Minibinder design against an Actinomycetota isochorismatase

Target, isochorismatase from Actinomycetota: MLPNNDERMSDWSDATALVIIDVQKGFDDTEYWGGRNNPNCEENIGLLLEAWREQEWPIIFVRHDSTGERSPLRPGLPGNEFKDVITGDPDLLVVKSVHSALYGDPDMVKWMASHQIRSIAICGIQTNMCCETTARMASDQGLDVMFIIDATHTFDLKASDGTVLLARQLARTTEMNLAAEFCQIIRTAELVN

Starting binder: KTEEEKKRLKASRSLTLADNSLKDVVWLVENGDLGSPEDMKELEERFEEFKEHAKRFIEILKQ

Computed backbone of the complex, before any changes:
């Protein structure tokens, strides 16, 4: 049972918030999304959750409520539900209909500031979409950002000319771009071992 | 938690990490480009991680 915020106001000034982005059942719809990379994504997120709960560090769940007409992530659909690996209650639930979690409700940056949290570790879906957008924006706002690359996944993308970029190629591009200017790239084992 | 329970959790975590590294190796064998130096380097790194995590699993149990 989670205490209320006043009772959980332990010292998080040295803590990193785990931000779990959009880990929802609708991403299992292969007809809608296509091929994915990283079969270990969800298990790695489970390991991260376990480690964070042992440390009593802050955990933020982000739920995407899609406005896309045919999206399996629309509110009210089974696909909007979090995947089974996402267990227990978060310290903050952020809901968004855009890519960056920083534009979600409630304002997670204000919440983090009120708890003296200045560092985040990002995992979730999709590597090069909501995860990357959130990472870039958080870095620009002055947060220390870790991007847990092997606790993310994405999908193949097909260009209008028929060219397909594979999910693993897209993830590698995100990793390189984020490492260059925005984030520390890190792997799950470095945080749970 | 007892010290035995803590040890079992640590060991279980190391074993899961080993399994995940091995799954990555299998995936690369099945889906990667084994003629690519980059993919072969990644495969070798995941295999070395598998060995390290598996060794750590046993070491924890012997504590």
């Amino acid at each position: 049972m989670l205490p209320n915020n006043d009772e959980r106001m332990s010292d998080w000034s040295d803590a990193t918030a785990l931000v779990i982005i959009d880990v929802q059942k609708g991403f299992d719809d292969t007809e809608y999304w296509g091929g994915r990379n990283n079969p270990n994504c969800e298990e790695n997120i489970g390991l991260l959750l376990e480690a964070w709960r042992e440390q009593e560090w802050p955990i933020i769940f982000v739920r995407h409520d899609s406005t896309g007409e045919r999206s399996p992530l629309r509110p009210g659909l089974p696909g909007n539900e979090f995947k089974d690996v996402i267990t227990g209650d978060p310290d903050l639930l952020v809901v968004k209909s855009v890519h960056s979690a920083l534009y979600g409700d409630p304002d997670m940056v204000k919440w983090m500031a009120s708890h003296q949290i200045r560092s985040i570790a990002i995992c979730g879906i999709q590597t090069n979409m909501c995860c990357e957008t959130t990472a870039r924006m958080a870095s620009d706002q002055g947060l220390d950002v870790m991007f847990i690359i092997d606790a993310t996944h994405t999908f193949d993308l097909k260009a209008s000319d028929g060219t397909v970029l594979l999910a693993r190629q897209l993830a590698r591009t995100t990793e390189m771009n984020l490492a260059a200017e925005f984030c520390q790239i890190i792997r799950t084992a470095e945080l749970v071992n | 938690k007892t010290e035995e329970e803590k040890k079992r959790l640590k060991a279980s975590r190391s074993l899961t990490l080993a399994d995940n590294s091995l799954k990555d190796v299998v995936w690369l064998v099945e889906n990667g480009d084994l003629g690519s130096p980059e993919d072969m380097k990644e495969l070798e790194e995941r295999f070395e991680e598998f060995k390290e995590h598996a060794k750590r699993f046993i070491e924890i149990l012997k504590q």

All structures and effects described here are computed predictions, and none rests on measurement.

Variant 1. L9->Q changes a residue in the binder's first helix that only grazes the target's E50 and E54. With this substitution, the predicted association with the target seems to hold. Q9 hydrogen-bonds to both glutamates, but exposed hydrogen bonds may gain little over the bonds to water that they replace. The starting design remains the current lead.

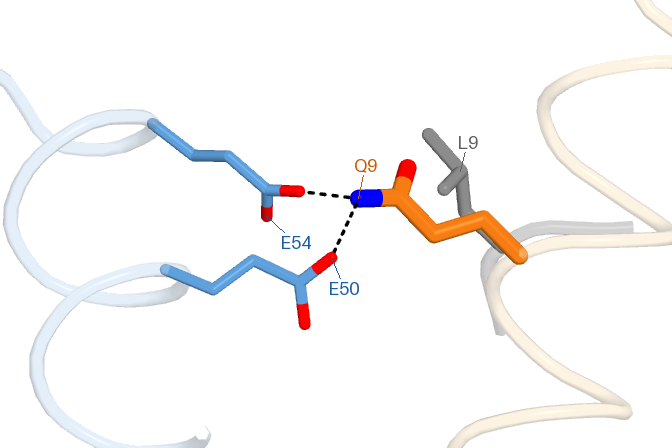
L9->Q beside target E50 and E54, with the old side chain in gray, the new one in orange and target residues in blue. Here and below, any dashes link polar atoms that lie close in one sampled model; the discussion ignores those that don't recur across predictions.

Variant 2. L17->Y replaces a first-helix leucine that rests against the target's L47, A189 and V192. The substitution is expected to lower affinity sharply. The variant cannot be placed on the target with confidence, so its contacts are unknown. This nonpolar patch probably fits leucine closely and has no room for a rigid ring with a polar tip. L17 stays.

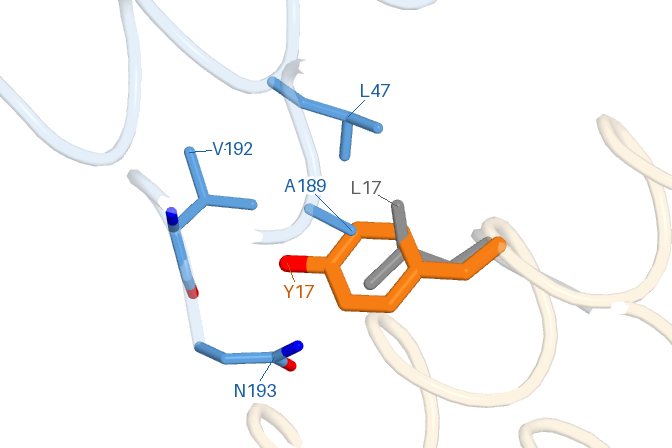
L17->Y with target L47, A189, V192 and N193.

Variant 3. K1->N alters the loop residue at the binder's N-terminus, which has no lasting contact with the target. Should the binder carry it, predicted affinity will hold about steady. N1 makes no lasting contact either, which probably explains why losing the charge matters so little. The current lead keeps K1.

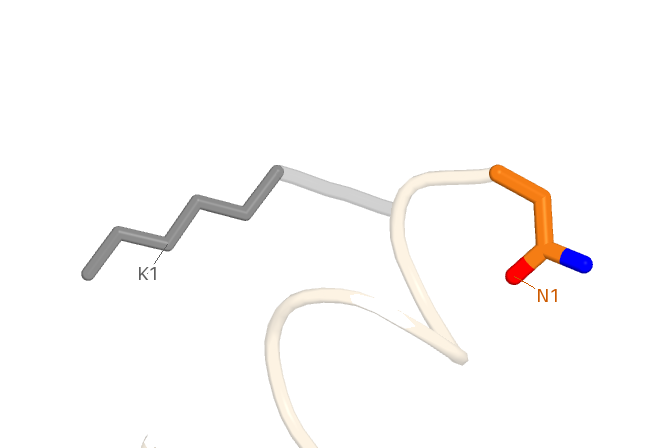
K1->N, with the old binder laid onto the new pose and no target residue near enough to draw.

Variant 4. N20->L changes a first-helix asparagine that lies against the target's N40, shares a backbone hydrogen bond with it, and also hydrogen-bonds to the target's N44. The substitution greatly improves predicted binding. L20 gives up the bond to N44, keeps the N40 contacts and adds packing against the target's E43. Elsewhere, binder W27 now meets target N37, and binder R46 settles against target R187. Leucine likely covers the carbon-rich parts of these polar neighbours well, and it also favors a helix more than asparagine does. This variant becomes the current lead.

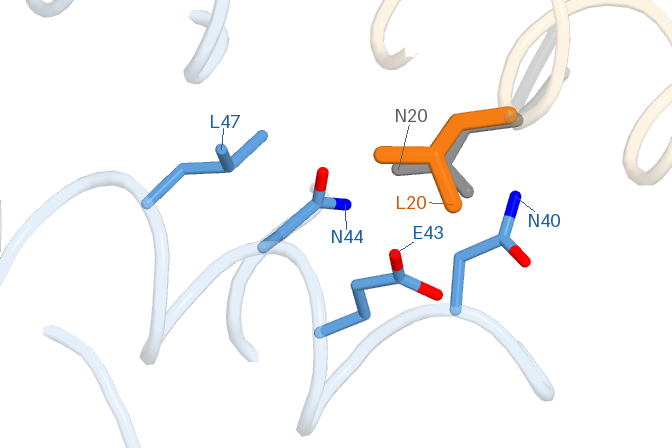
N20->L with target N40, E43, N44 and L47.

Variant 5. L28->Q replaces a first-helix leucine with no persistent target contact. Here is what it does in the prediction: it lowers affinity severely, leaving no reliable bound arrangement. Interface contacts do not explain this. One possibility is that L28 helps hold the binder's helices together or supports the adjacent W27, a job that polar glutamine would do poorly. L28 is retained.

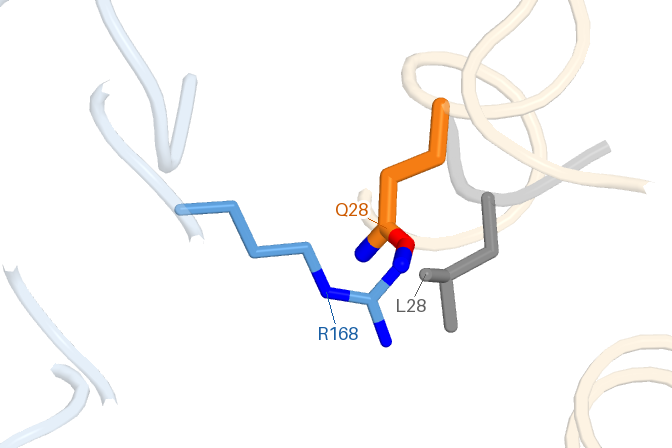
L28->Q with target R168.

Variant 6. R46->Y changes an arginine in the binder's second helix that lies against the target's R187, although both are positively charged. For the complex, this is predicted to be an affinity-reducing change. Y46 only brushes R187, while binder L17 picks up contact with target L47. Arginines can stack despite their like charges, and the lost packing may be worth more than the relief from repulsion. The current lead keeps R46.

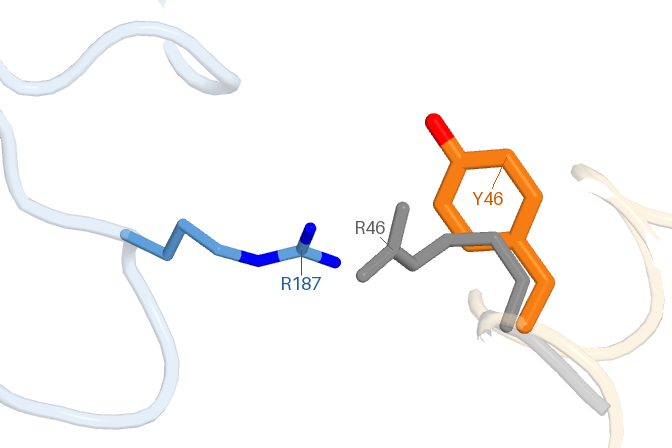
R46->Y with target R187.

Variant 7. R56->K replaces a second-helix arginine that, in the current lead, scarcely reaches the target's C-terminal N193. With this substitution, the modelled association seems essentially unchanged. K56 leans on N193 and hydrogen-bonds to it, but a contact with an exposed chain end probably adds little. Either long, basic side chain serves, and R56 stays.

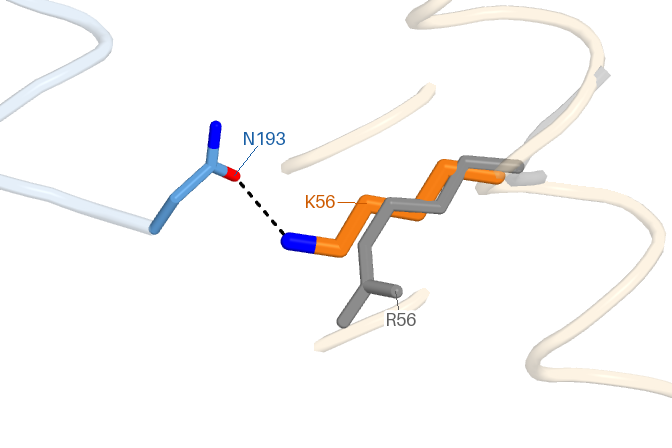
R56->K with target N193.

Variant 8. R13->N changes a first-helix arginine that forms salt bridges with the target's E50 and E54, lies against its V192 and hydrogen-bonds to the V192 backbone. The substitution is expected to reduce affinity greatly. No dependable binding position emerges. Asparagine is neutral and much shorter, so it presumably can neither pair with the glutamates as arginine does nor span the distance to V192. R13 is kept.

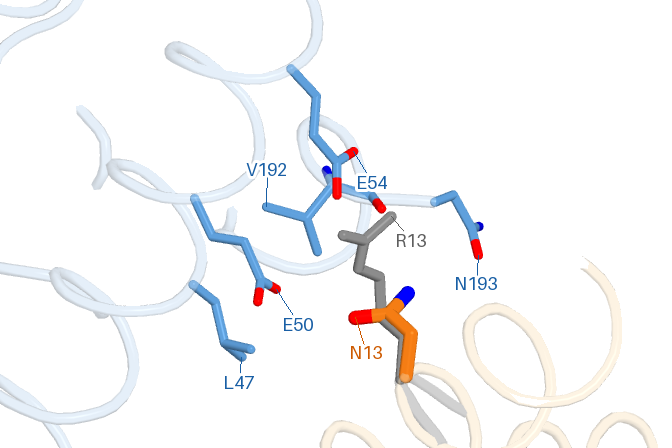
R13->N, with the variant laid onto the earlier design's pose, near target L47, E50, E54, V192 and N193.

Variant 9. R46->Q puts an amide in place of the second-helix arginine that rests on the target's R187. Should the binder carry it, predicted affinity will fall steeply. Q46 has no stable target contact, and binder W27 loses target N37, although binder R56 gains packing against target N193. As with tyrosine, removing the like charge does not help. Glutamine is probably too short to maintain the contact with R187. The current lead is unchanged.

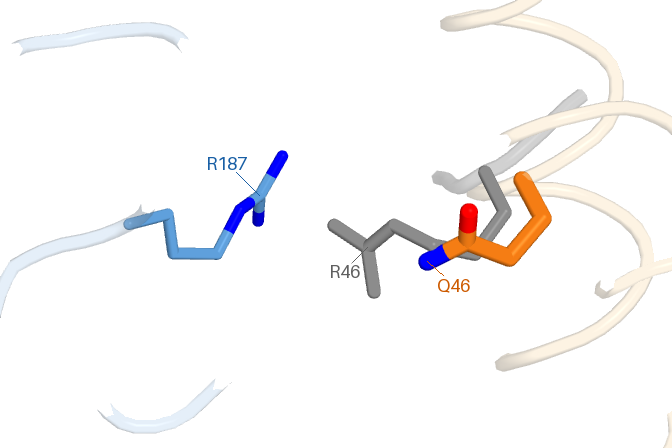
R46->Q with target R187.

Variant 10. K23->P replaces a first-helix lysine that forms a salt bridge with the target's E43. The substitution drastically weakens predicted binding, and the binder's placement becomes uncertain. Proline removes the charge and lacks the backbone NH needed for helical hydrogen bonding, so it may also distort the helix that carries much of the interface. This variant cannot separate those effects. K23 stays.

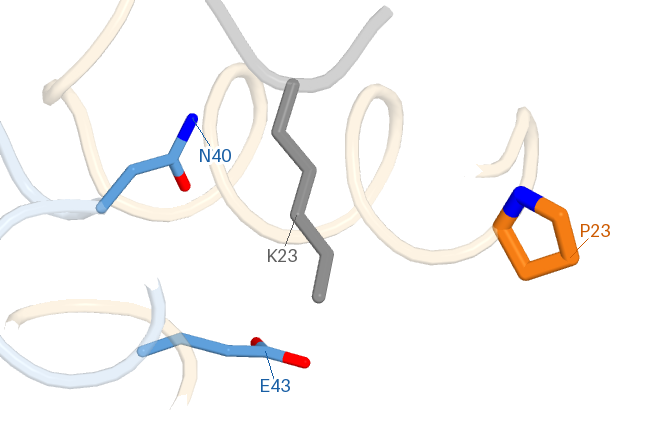
K23->P, with the variant laid onto the earlier design's pose, near target N40 and E43.

Variant 11. R46->N shortens the second-helix side chain that lies alongside the target's R187. Its predicted effect on this binder is a large loss of affinity. N46 makes only glancing contact with R187, and binder W27 again loses target N37. Both amides fare worse than tyrosine, and none of these replacements matches arginine. This suggests that the position needs reach and a broad surface, and that losing them shifts the binder enough to affect W27. R46 is retained.

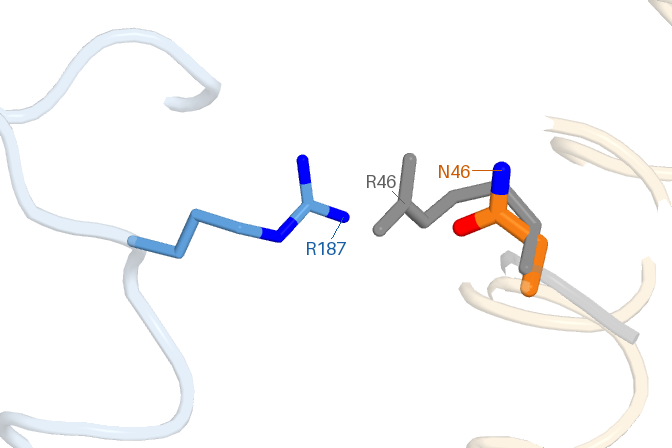
R46->N with target R187.

Variant 12. R13->M replaces the first-helix arginine that links the target's E50, E54 and V192. In the modelled complex, this is a strongly affinity-reducing change. The prediction fails to settle on a trustworthy binding mode. Methionine offers a long, flexible chain but cannot form salt bridges or donate a side-chain hydrogen bond. Taken with the asparagine result, this suggests that neither length nor polarity alone can stand in for arginine's charged tip. R13 remains.

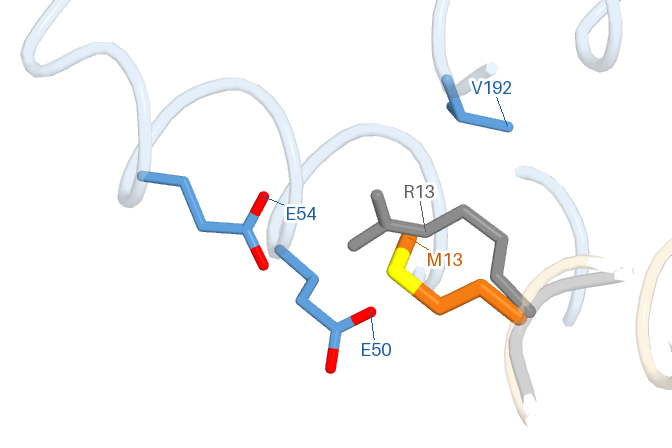
R13->M, with the variant laid onto the earlier design's pose, near target E50, E54 and V192.

Variant 13. L20->S changes the first-helix leucine that sits against the target's N40 and E43 and shares a backbone hydrogen bond with N40. With this substitution, the predicted association seems to deteriorate badly. The binder no longer docks convincingly. Serine is smaller than either leucine or the original asparagine and probably leaves a gap, consistent with a site that rewards nonpolar bulk. L20 is kept.

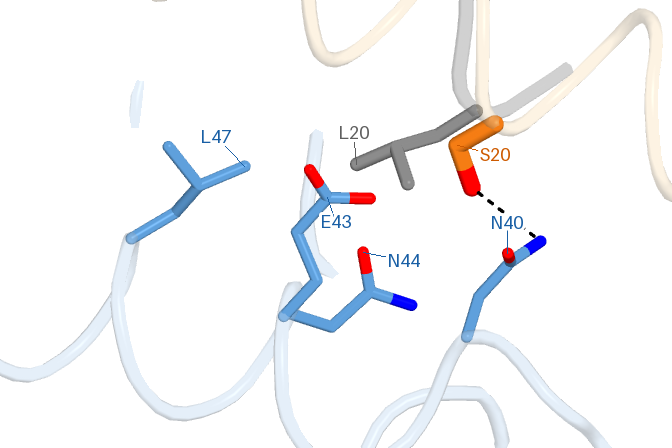
L20->S with target N40, E43, N44 and L47.

Variant 14. K23->H replaces the first-helix lysine paired with the target's E43. The substitution is expected to lower affinity substantially, and it yields no well-defined complex. Histidine is shorter than lysine and mostly uncharged at neutral pH. It can sit in a helix, unlike proline, so the two results together suggest that lysine's charge and flexible reach matter in their own right. K23 stays.

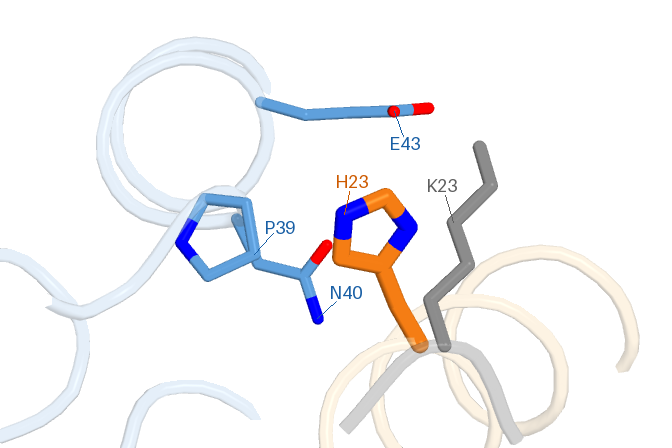
K23->H, with the variant laid onto the earlier design's pose, near target P39, N40 and E43.

Variant 15. D19->R reverses the charge of a first-helix aspartate that sat near the like-charged target E43 in the starting design and has no consistent contact in the current lead. Should the binder carry it, predicted affinity will rise. R19 forms a salt bridge with E43, while binder K23 now rests against target P39 in place of its own E43 pairing. The gain likely comes from facing an acidic residue with a complementary charge, perhaps helped by the new K23 packing. This variant becomes the current lead.

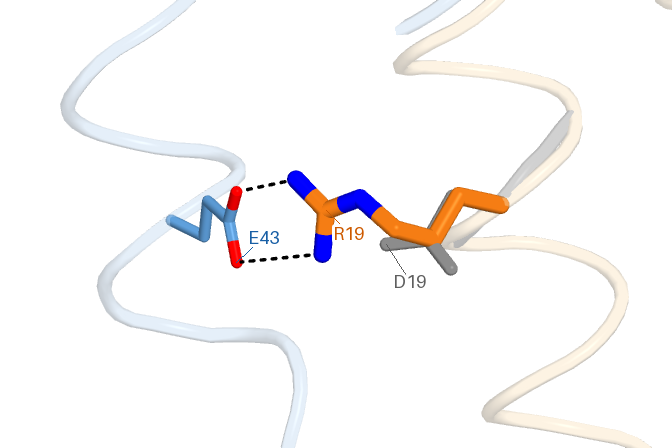
D19->R with target E43.

The best design overall carries N20->L and D19->R. It is predicted to bind far better than the starting design, and its interface is modelled with confidence.

Final binder: KTEEEKKRLKASRSLTLARLSLKDVVWLVENGDLGSPEDMKELEERFEEFKEHAKRFIEILKQ

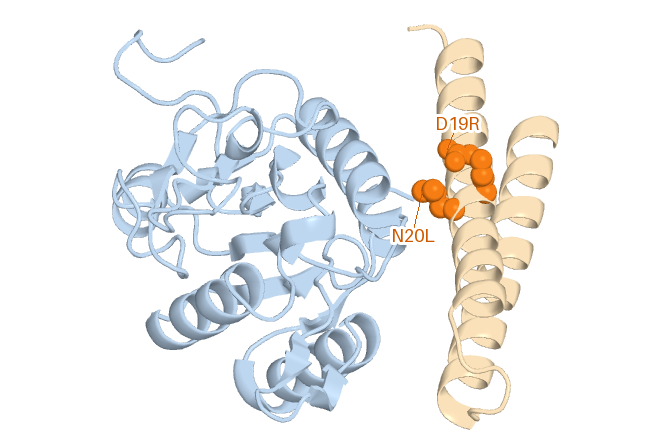
The final complex, with the target in pale blue, the binder in pale orange and the side chains that differ from the start as orange spheres.

The predictions favor a binder whose first helix presents positive charge to the target's acidic residues, with nonpolar packing in between. Binder position 13 needs arginine's reach and charge to join target E50, E54 and V192. Position 17 suits leucine against target A189 and V192, and position 20 suits leucine against target N40 and E43. Arginine is preferred at 19, opposite target E43, and lysine at 23, beside target P39. On the second helix, arginine is favored at 46 even though it faces target R187.

Other contacts in the final model were not tested by substitution. Binder T16 meets target L47, binder D24 hydrogen-bonds to target N40, and binder W27 lies against target N37, P39 and R168. The binder's E38, D39 and E49 form salt bridges with the target's R172, R168 and R187, respectively.

The predictions disfavor uncharged replacements at binder positions 13 and 46, tyrosine at 17, a small polar residue at 20, and proline or histidine at 23. They also favor keeping L28, despite its lack of steady target contact. Positions 1, 9 and 56 tolerate the substitutions tried, but the added hydrogen bonds at 9 and 56 bring no predicted gain.